The target is a Halobacterial output domain-containing protein from Natronosalvus, or possibly one domain of it.

Target sequence: MSHRSPTDRLVRAGGTADRPIYYDDRRGTYHTWYDGGTYEPVTTAVLMGVSTALEADLETLEPLATAIDPEALDDLFTRSVRSRSRARARTNALVVSFEYAECGIRIHESGEIVIDPR

Starting binder: QSLAEAVMKILKNAEKNGNKVIIEFRSEGFPYVFYFPPDSKDVKEIIERLLELIREIEEEEEEEEEEQ

Structure prediction before any mutation:
């Protein structure tokens, strides 16, 4: 019981088979992941996650650019997690947090995106 | 481009639009948390410290690329 993974408490809330979006009812947050590839940018994952969390169509959401520079955000997190796996014993873990569409957004260099609609 | 350039673009955009951004950076097991806009007068110092940490990452990545 003490060895349950974090995803054991998550309930599928949306997304696709390739990019599922989960809900954690204990925290009231949505969770999804990005892989940092140039054709699957972190900003797309944020938009899909917020669309799911708010039950809103993508075209009704405010442009992400009103909250944060989307190209700069992609540049920051497109640097592959795999290229950083060769870092020395020092663990450099970047996290960026901001508000978008009245949701709290938290992006981890590990690939996790947390969306808090409260 | 570089990590430093991306971070500065994010901060400039947030300042222009009046938005809050938090940047957390863990180095050597210690979390450094930078709140923007900062609630202190030491904005230049805070930005200089953040950029210093970012340059450490960039230098490590350059060394790894040269190891062929």
């Amino acid at each position: 019981m003490s060895h349950r993974s974090p995803t054991d408490r998550l309930v599928r809330a949306g997304g696709t088979a390739d990019r599922p979006i989960y809900y954690d009812d204990r925290r009231g947050t949505y969770h999804t992941w990005y892989d940092g590839g140039t054709y699957e940018p972190v900003t797309t994952a944020v938009l899909m996650g917020v669309s799911t969390a708010l039950e809103a169509d993508l075209e009704t959401l405010e442009p992400l650019a009103t909250a944060i520079d989307p190209e700069a955000l992609d540049d920051l997190f497109t640097r592959s997690v795999r290229s950083r796996s060769r870092a020395r014993a020092r663990t450099n873990a970047l996290v960026v947090s901001f508000e978008y569409a009245e949701c709290g957004i938290r992006i981890h260099e590990s690939g996790e995106i947390v969306i808090d609609p409260r | 481009q570089s990590l430093a350039e991306a971070v500065m673009k994010i901060l400039k955009n947030a300042e222009k639009n009046g938005n809050k951004v938090i940047i957390e950076f863990r180095s050597e097991g210690f979390p450094y948390v930078f709140y923007f806009p900062p609630d202190s007068k030491d904005v230049k110092e805070i930005i200089e410290r953040l950029l210093e940490l970012i340059r450490e990452i960039e230098e490590e990545e350059e060394e790894e690329e040269e190891e062929q």

All structures and effects on binding described here were predicted by a model, not measured.

## Variant 1: E24→K + F25→Y

On the binder's first strand, E24 paired its backbone with target V95, rested against it and formed a salt bridge with target R106, while F25 grazed target A93. Predicted affinity decreased sharply. K24 kept only the backbone hydrogen bond, and Y25 made glancing contacts. Placing a positive charge near an arginine probably hurt, although the swaps were not tested separately.

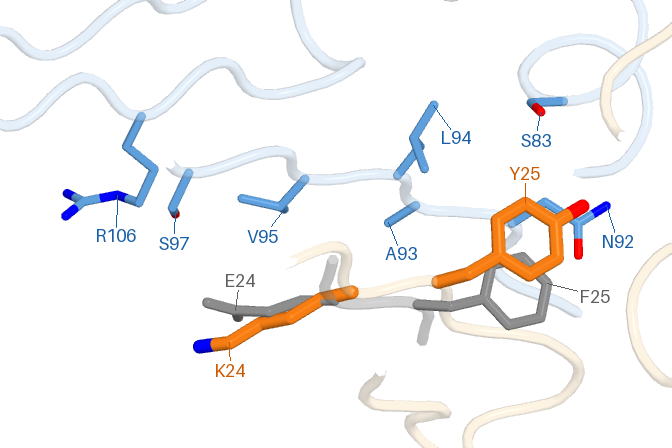
E24→K + F25→Y, with old side chains in gray, new ones in orange and target residues, including A93, V95 and R106, in blue. Each close-up shows one of several predicted models, with close polar atoms joined by dashes; the text counts only contacts that most of the models share.

## Variant 2: I23→P + E24→I + S27→N

Flanking E24 and its bonds to target V95 and R106, binder I23 brushed target L94 to V96, and S27 brushed target T91 and N92. The predicted loss was large, and the model could not place the binder with confidence. Proline may have distorted the strand, and isoleucine could not supply the salt bridge.

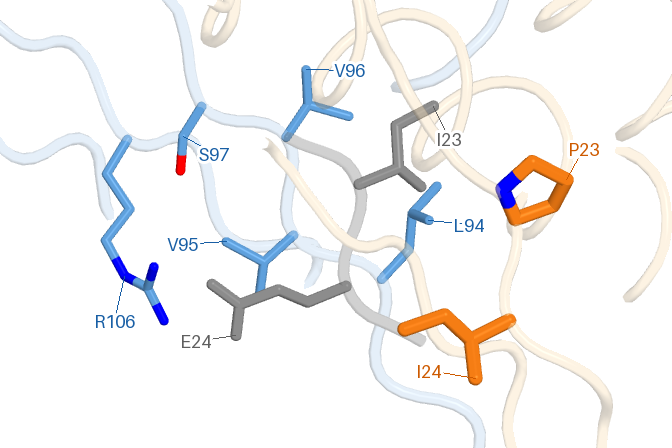
I23→P + E24→I, overlaid on the earlier pose beside target L94 to S97 and R106.

## Variant 3: I10→L + E64→A

In the binder's first helix, I10 sat against target I68, A72 and L73; in the second, E64 just reached target R88. Predicted affinity hardly moved. L10 retained target I68 and L73, A64 had no steady partner, and binder K9 gained a salt bridge to target E71. Leucine seemed an adequate substitute on this hydrophobic patch.

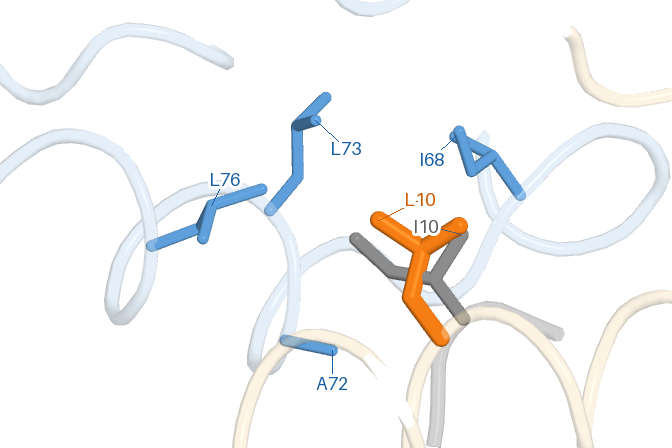
I10→L among target I68, A72, L73 and L76.

## Variant 4: V21→L + S27→A

Both strand residues made only light contact, V21 with target V96 to F98 and S27 with target T91 and N92. By the model, this variant was about as likely to bind as the start. The replacements stayed peripheral, which may be why they mattered little.

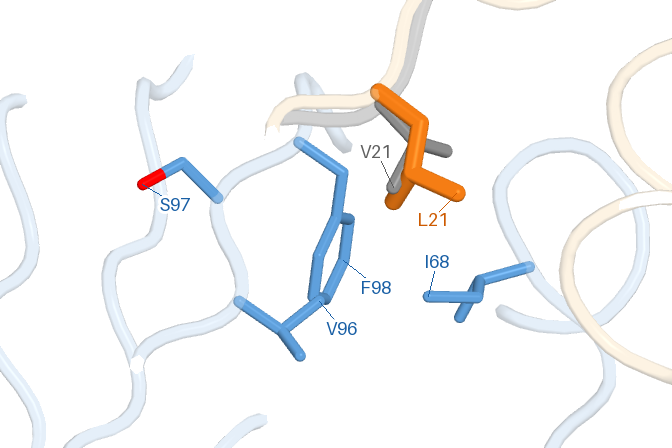
V21→L near target I68, V96, S97 and F98.

## Variant 5: E67→Q

Near the binder's C-terminus, E67 had no lasting contact with the target. Removing its charge left predicted binding much the same, presumably because glutamine also stayed outside the interface.

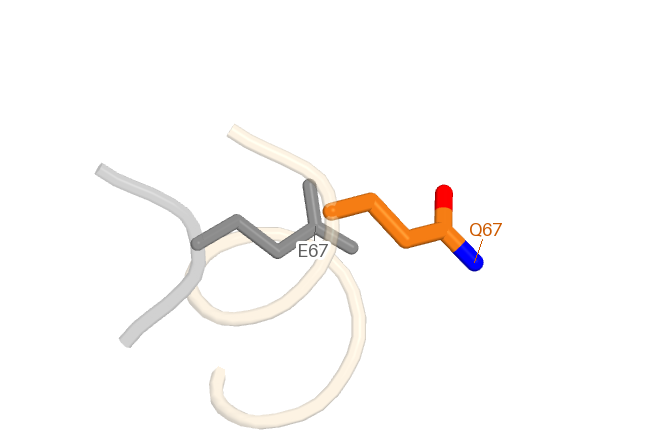
E67→Q, with the old binder overlaid on the new pose and no target residue close enough to draw.

## Variant 6: I22→S + R26→K

Binder I22 and R26 formed backbone hydrogen bonds with target S97 and A93, respectively. There was neither a clear predicted gain nor a loss. Both bonds survived, and binder E28 added a backbone hydrogen bond to target T91. Main-chain pairing apparently tolerated different side chains here.

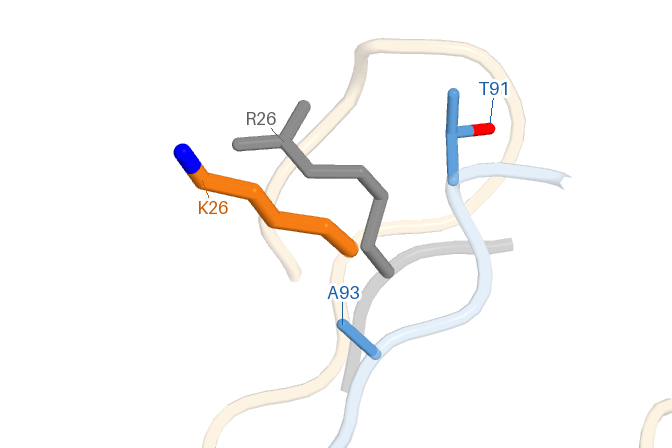
R26→K beside target T91 and A93.

## Variant 7: V7→I + I10→V

Binder V7 leaned on target L76, and I10 on target I68, A72 and L73. The result was a poorer predicted binder. I7 still met target L76, but the shorter V10 no longer reached target L73. Underfilling that patch is a plausible cause, though the added bulk at position 7 could have contributed.

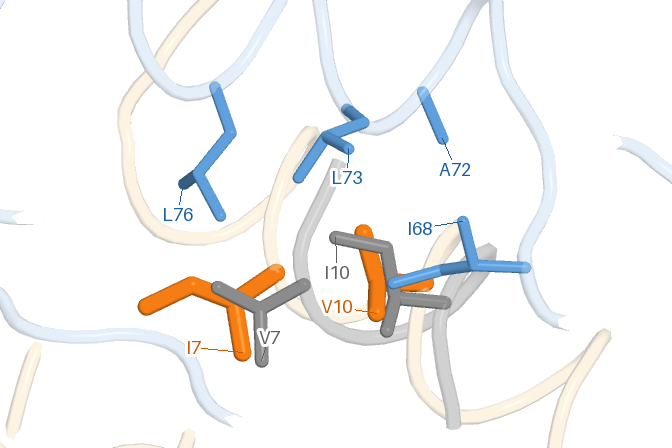
V7→I + I10→V facing target I68, A72, L73 and L76.

## Variant 8: N13→F

Farther along the binder's first helix, N13 lay against target D69. Predicted affinity increased, making this the best design so far. F13 kept that contact and extended to target A65 and I68. The ring probably covered nonpolar surface that asparagine could not, outweighing a lost hydrogen bond from binder N19 to the backbone of target A67.

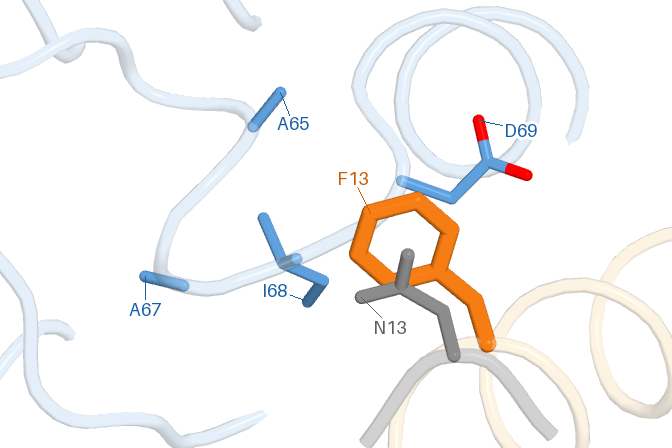
N13→F beside target A65, A67, I68 and D69.

## Variant 9: K20→R + Q68→N

The binder's loop residue K20 skimmed target S97 to E99, and its terminal Q68 had no stable partner. Predicted binding matched the best design so far. Both conservative replacements stayed as uninvolved as the originals, and a new backbone hydrogen bond from binder E28 to target T91 brought no evident benefit.

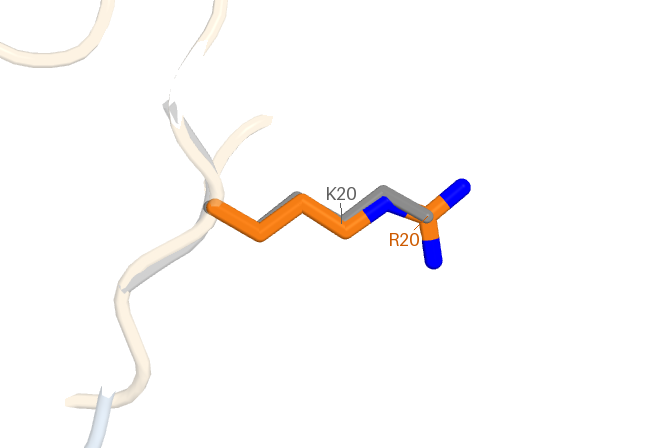
K20→R, with no target residue near enough to show.

## Variant 10: A6→L + I10→L

In the F13 design, binder A6 touched target D75 and L76, while I10 touched target I68, A72, L73 and L76. The pair gave a predicted gain and was carried forward. L6 additionally reached target R79, whereas L10 kept only target I68 and A72. Binder K9 gained salt bridges to target D69 and E71, and binder F25 settled against target L94, though binder L3 drew away from target L76. Since I10→L had appeared in a neutral variant, the longer reach at position 6 is a tempting explanation, but it was never isolated.

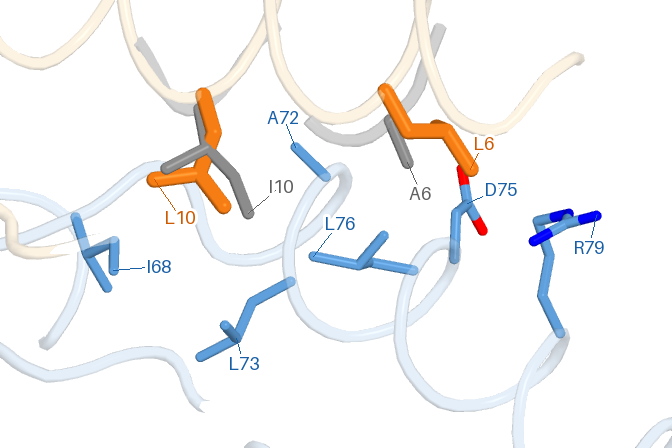
A6→L + I10→L against target I68, A72, L73, D75, L76 and R79.

## Variant 11: N19→K + I57→V

Binder N19 hydrogen-bonded to the backbone of target T66 and rested on target A67; I57, in the second helix, met target N92. Predicted affinity held steady. K19 kept only the packing, V57 lost regular contact, and a salt bridge between binder E61 and target R79 disappeared. These interactions seemed dispensable.

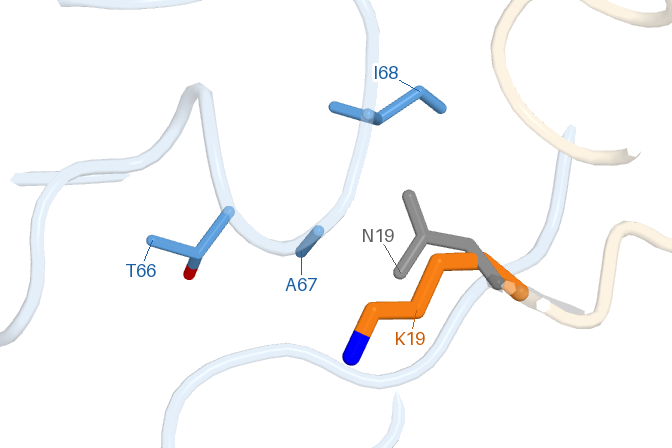
N19→K near target T66, A67 and I68.

## Variant 12: K20→P

Just before the binder's strand, K20 lay loosely beside target S97 to E99. With proline there, the design was less likely to bind, by the model. P20 itself touched little, but binder N17 and N19 formed new hydrogen bonds to the target backbone, N19 lost its bond to target T66, and binder K9 lost its salt bridges. Proline's restricted backbone may have reshaped the loop unfavorably.

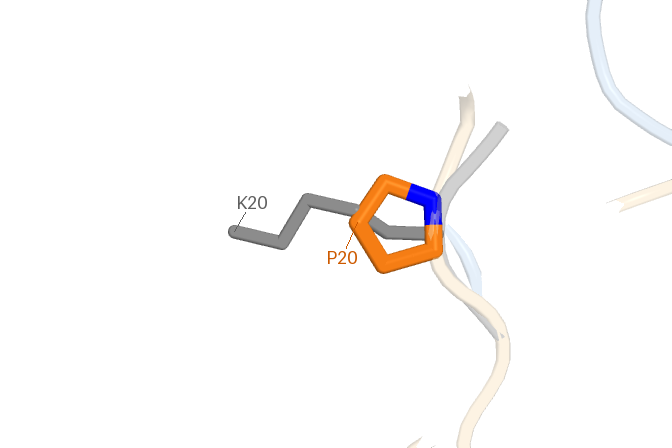
K20→P, with no target residue within drawing range.

## Variant 13: R26→I

Binder R26 was paired through its backbone with target A93. The swap made no appreciable difference to predicted binding. Isoleucine preserved the bond, and binder L10 picked up target L73. Again, the main chain appeared to be what counted at position 26.

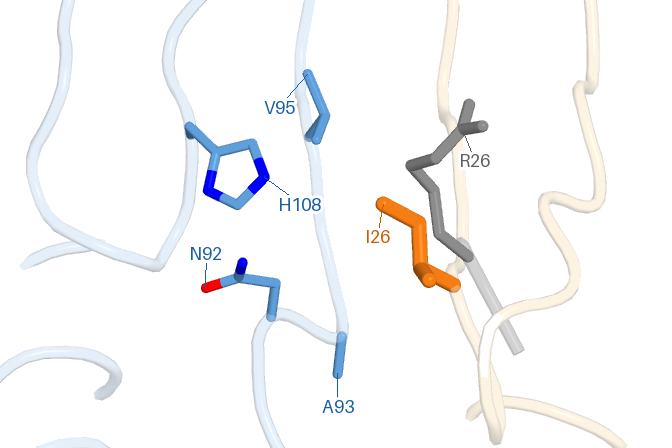
R26→I near target N92, A93, V95 and H108.

## Variant 14: F13→L + R26→F

Binder F13 covered target A65, I68 and D69, while R26 held its backbone bond to target A93. Predicted affinity decreased. L13 retained only target D69, which lost its salt bridge to binder K9, while F26 added packing against target A93 and V95. Given the gain from N13→F alone, removing that ring is the likelier cause.

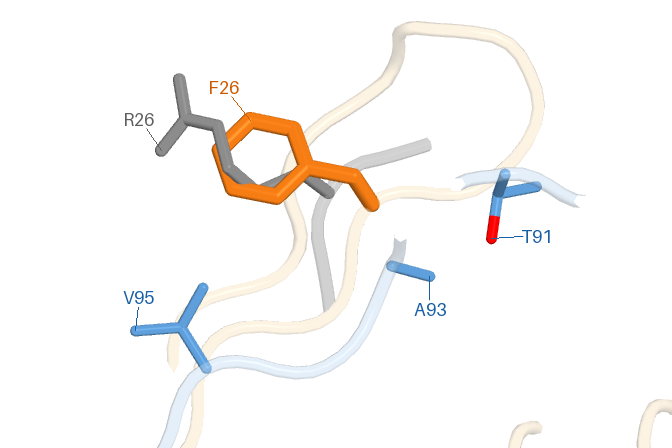
R26→F beside target T91, A93 and V95.

## Variant 15: K9→N + E64→L

Binder K9 formed salt bridges with target D69 and E71 and touched target A72; E64 now bridged to target R88. The variant was an equally good predicted binder. Yet those bridges were all gone, with N9 making only faint contact and L64 nothing steady. Perhaps exposed ion pairs offered little advantage over interactions with water.

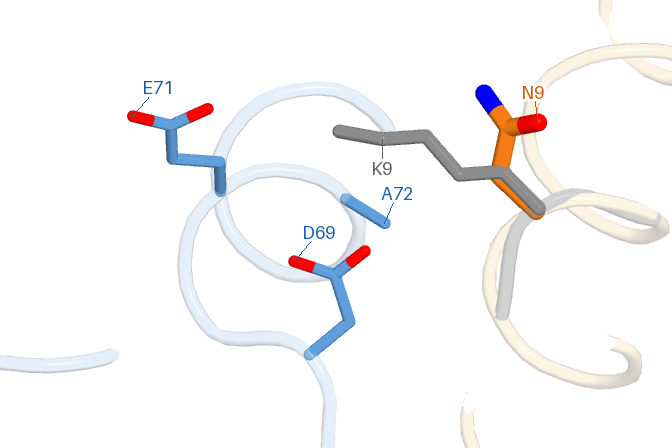
K9→N facing target D69, E71 and A72.

## Variant 16: L3→M + F25→L + I57→V

Binder L3 grazed target L76 and R79, F25 rested on target L94, and I57 on target N92. Together the swaps produced a better predicted binder, which became the best design so far. M3 remained peripheral, L25 kept target L94, and V57 shifted to target A93. Binder V7 and L10 gained packing against target L76 and L73, respectively, although binder E61 approached the like-charged target E109. A snugger hydrophobic fit may explain the gain, but no single swap can be credited.

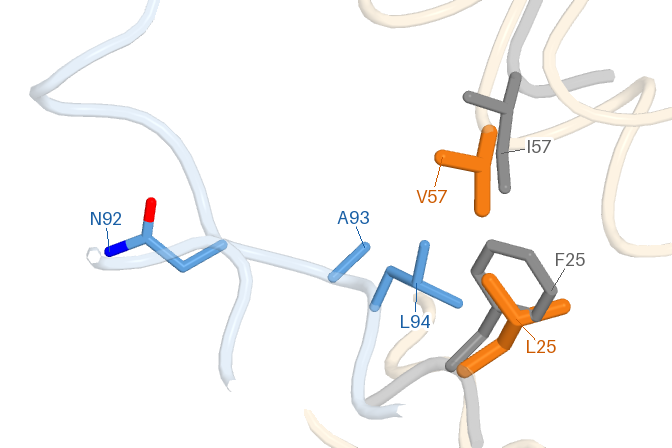
F25→L + I57→V beside target N92, A93 and L94.

## Variant 17: I23→V + E65→Y

Binder I23 pressed against target V96, and E65 lightly touched target S83 and R86. Predicted affinity was essentially unchanged. V23 lost its packing, while Y65 lay against target R86 and hydrogen-bonded to it. The effects may have cancelled, or both may have been small.

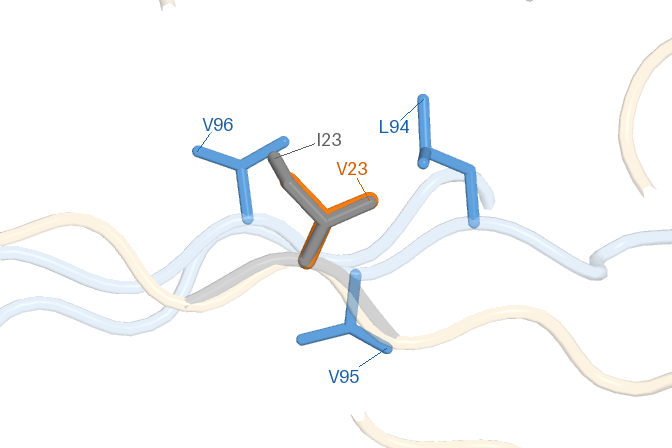
I23→V near target L94, V95 and V96.

## What the predictions favor

The best design overall was variant 16, carrying L3→M + A6→L + I10→L + N13→F + F25→L + I57→V. It showed a large predicted gain over the start, with a confidently modelled interface.

Final binder: QSMAELVMKLLKFAEKNGNKVIIELRSEGFPYVFYFPPDSKDVKEIIERLLELIREVEEEEEEEEEEQ

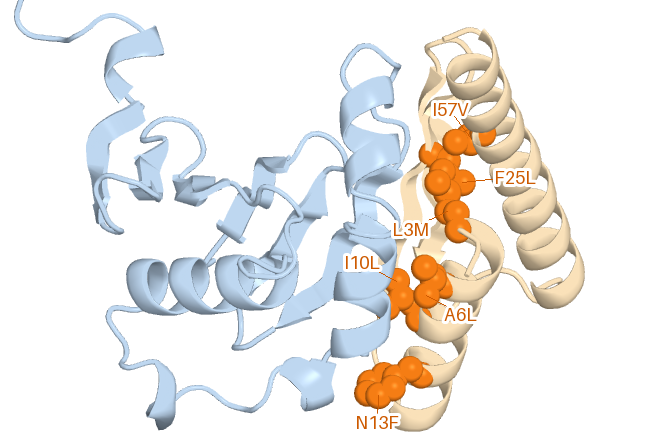
The final complex, with the target in pale blue, the binder in pale orange and side chains that differ from the start as orange spheres.

The predictions favor a binder helix that lays hydrophobic side chains along the target from A65 to L76. Phenylalanine at binder position 13, covering target A65 and I68, has the cleanest support. Leucine or isoleucine suits position 10, while leucine at 6 and valine at 7 cover target L76 in the best design.

They also favor a strand whose positions 22, 24 and 26 pair through the backbone with target S97, V95 and A93. Side chains at 22 and 26 can vary, but 24 is best kept as glutamate, opposite target R106. Hydrophobic residues at binder positions 23, 25 and 57 meet target V96, L94 and A93. The salt bridges from binder positions 9 and 64, like the side chains at its C-terminal tip, seem to matter little.

The predictions argue against proline at binder position 20. From combined swaps, and so less firmly, they also disfavor proline within the strand, a positive charge at 24, and smaller side chains at 10 or 13.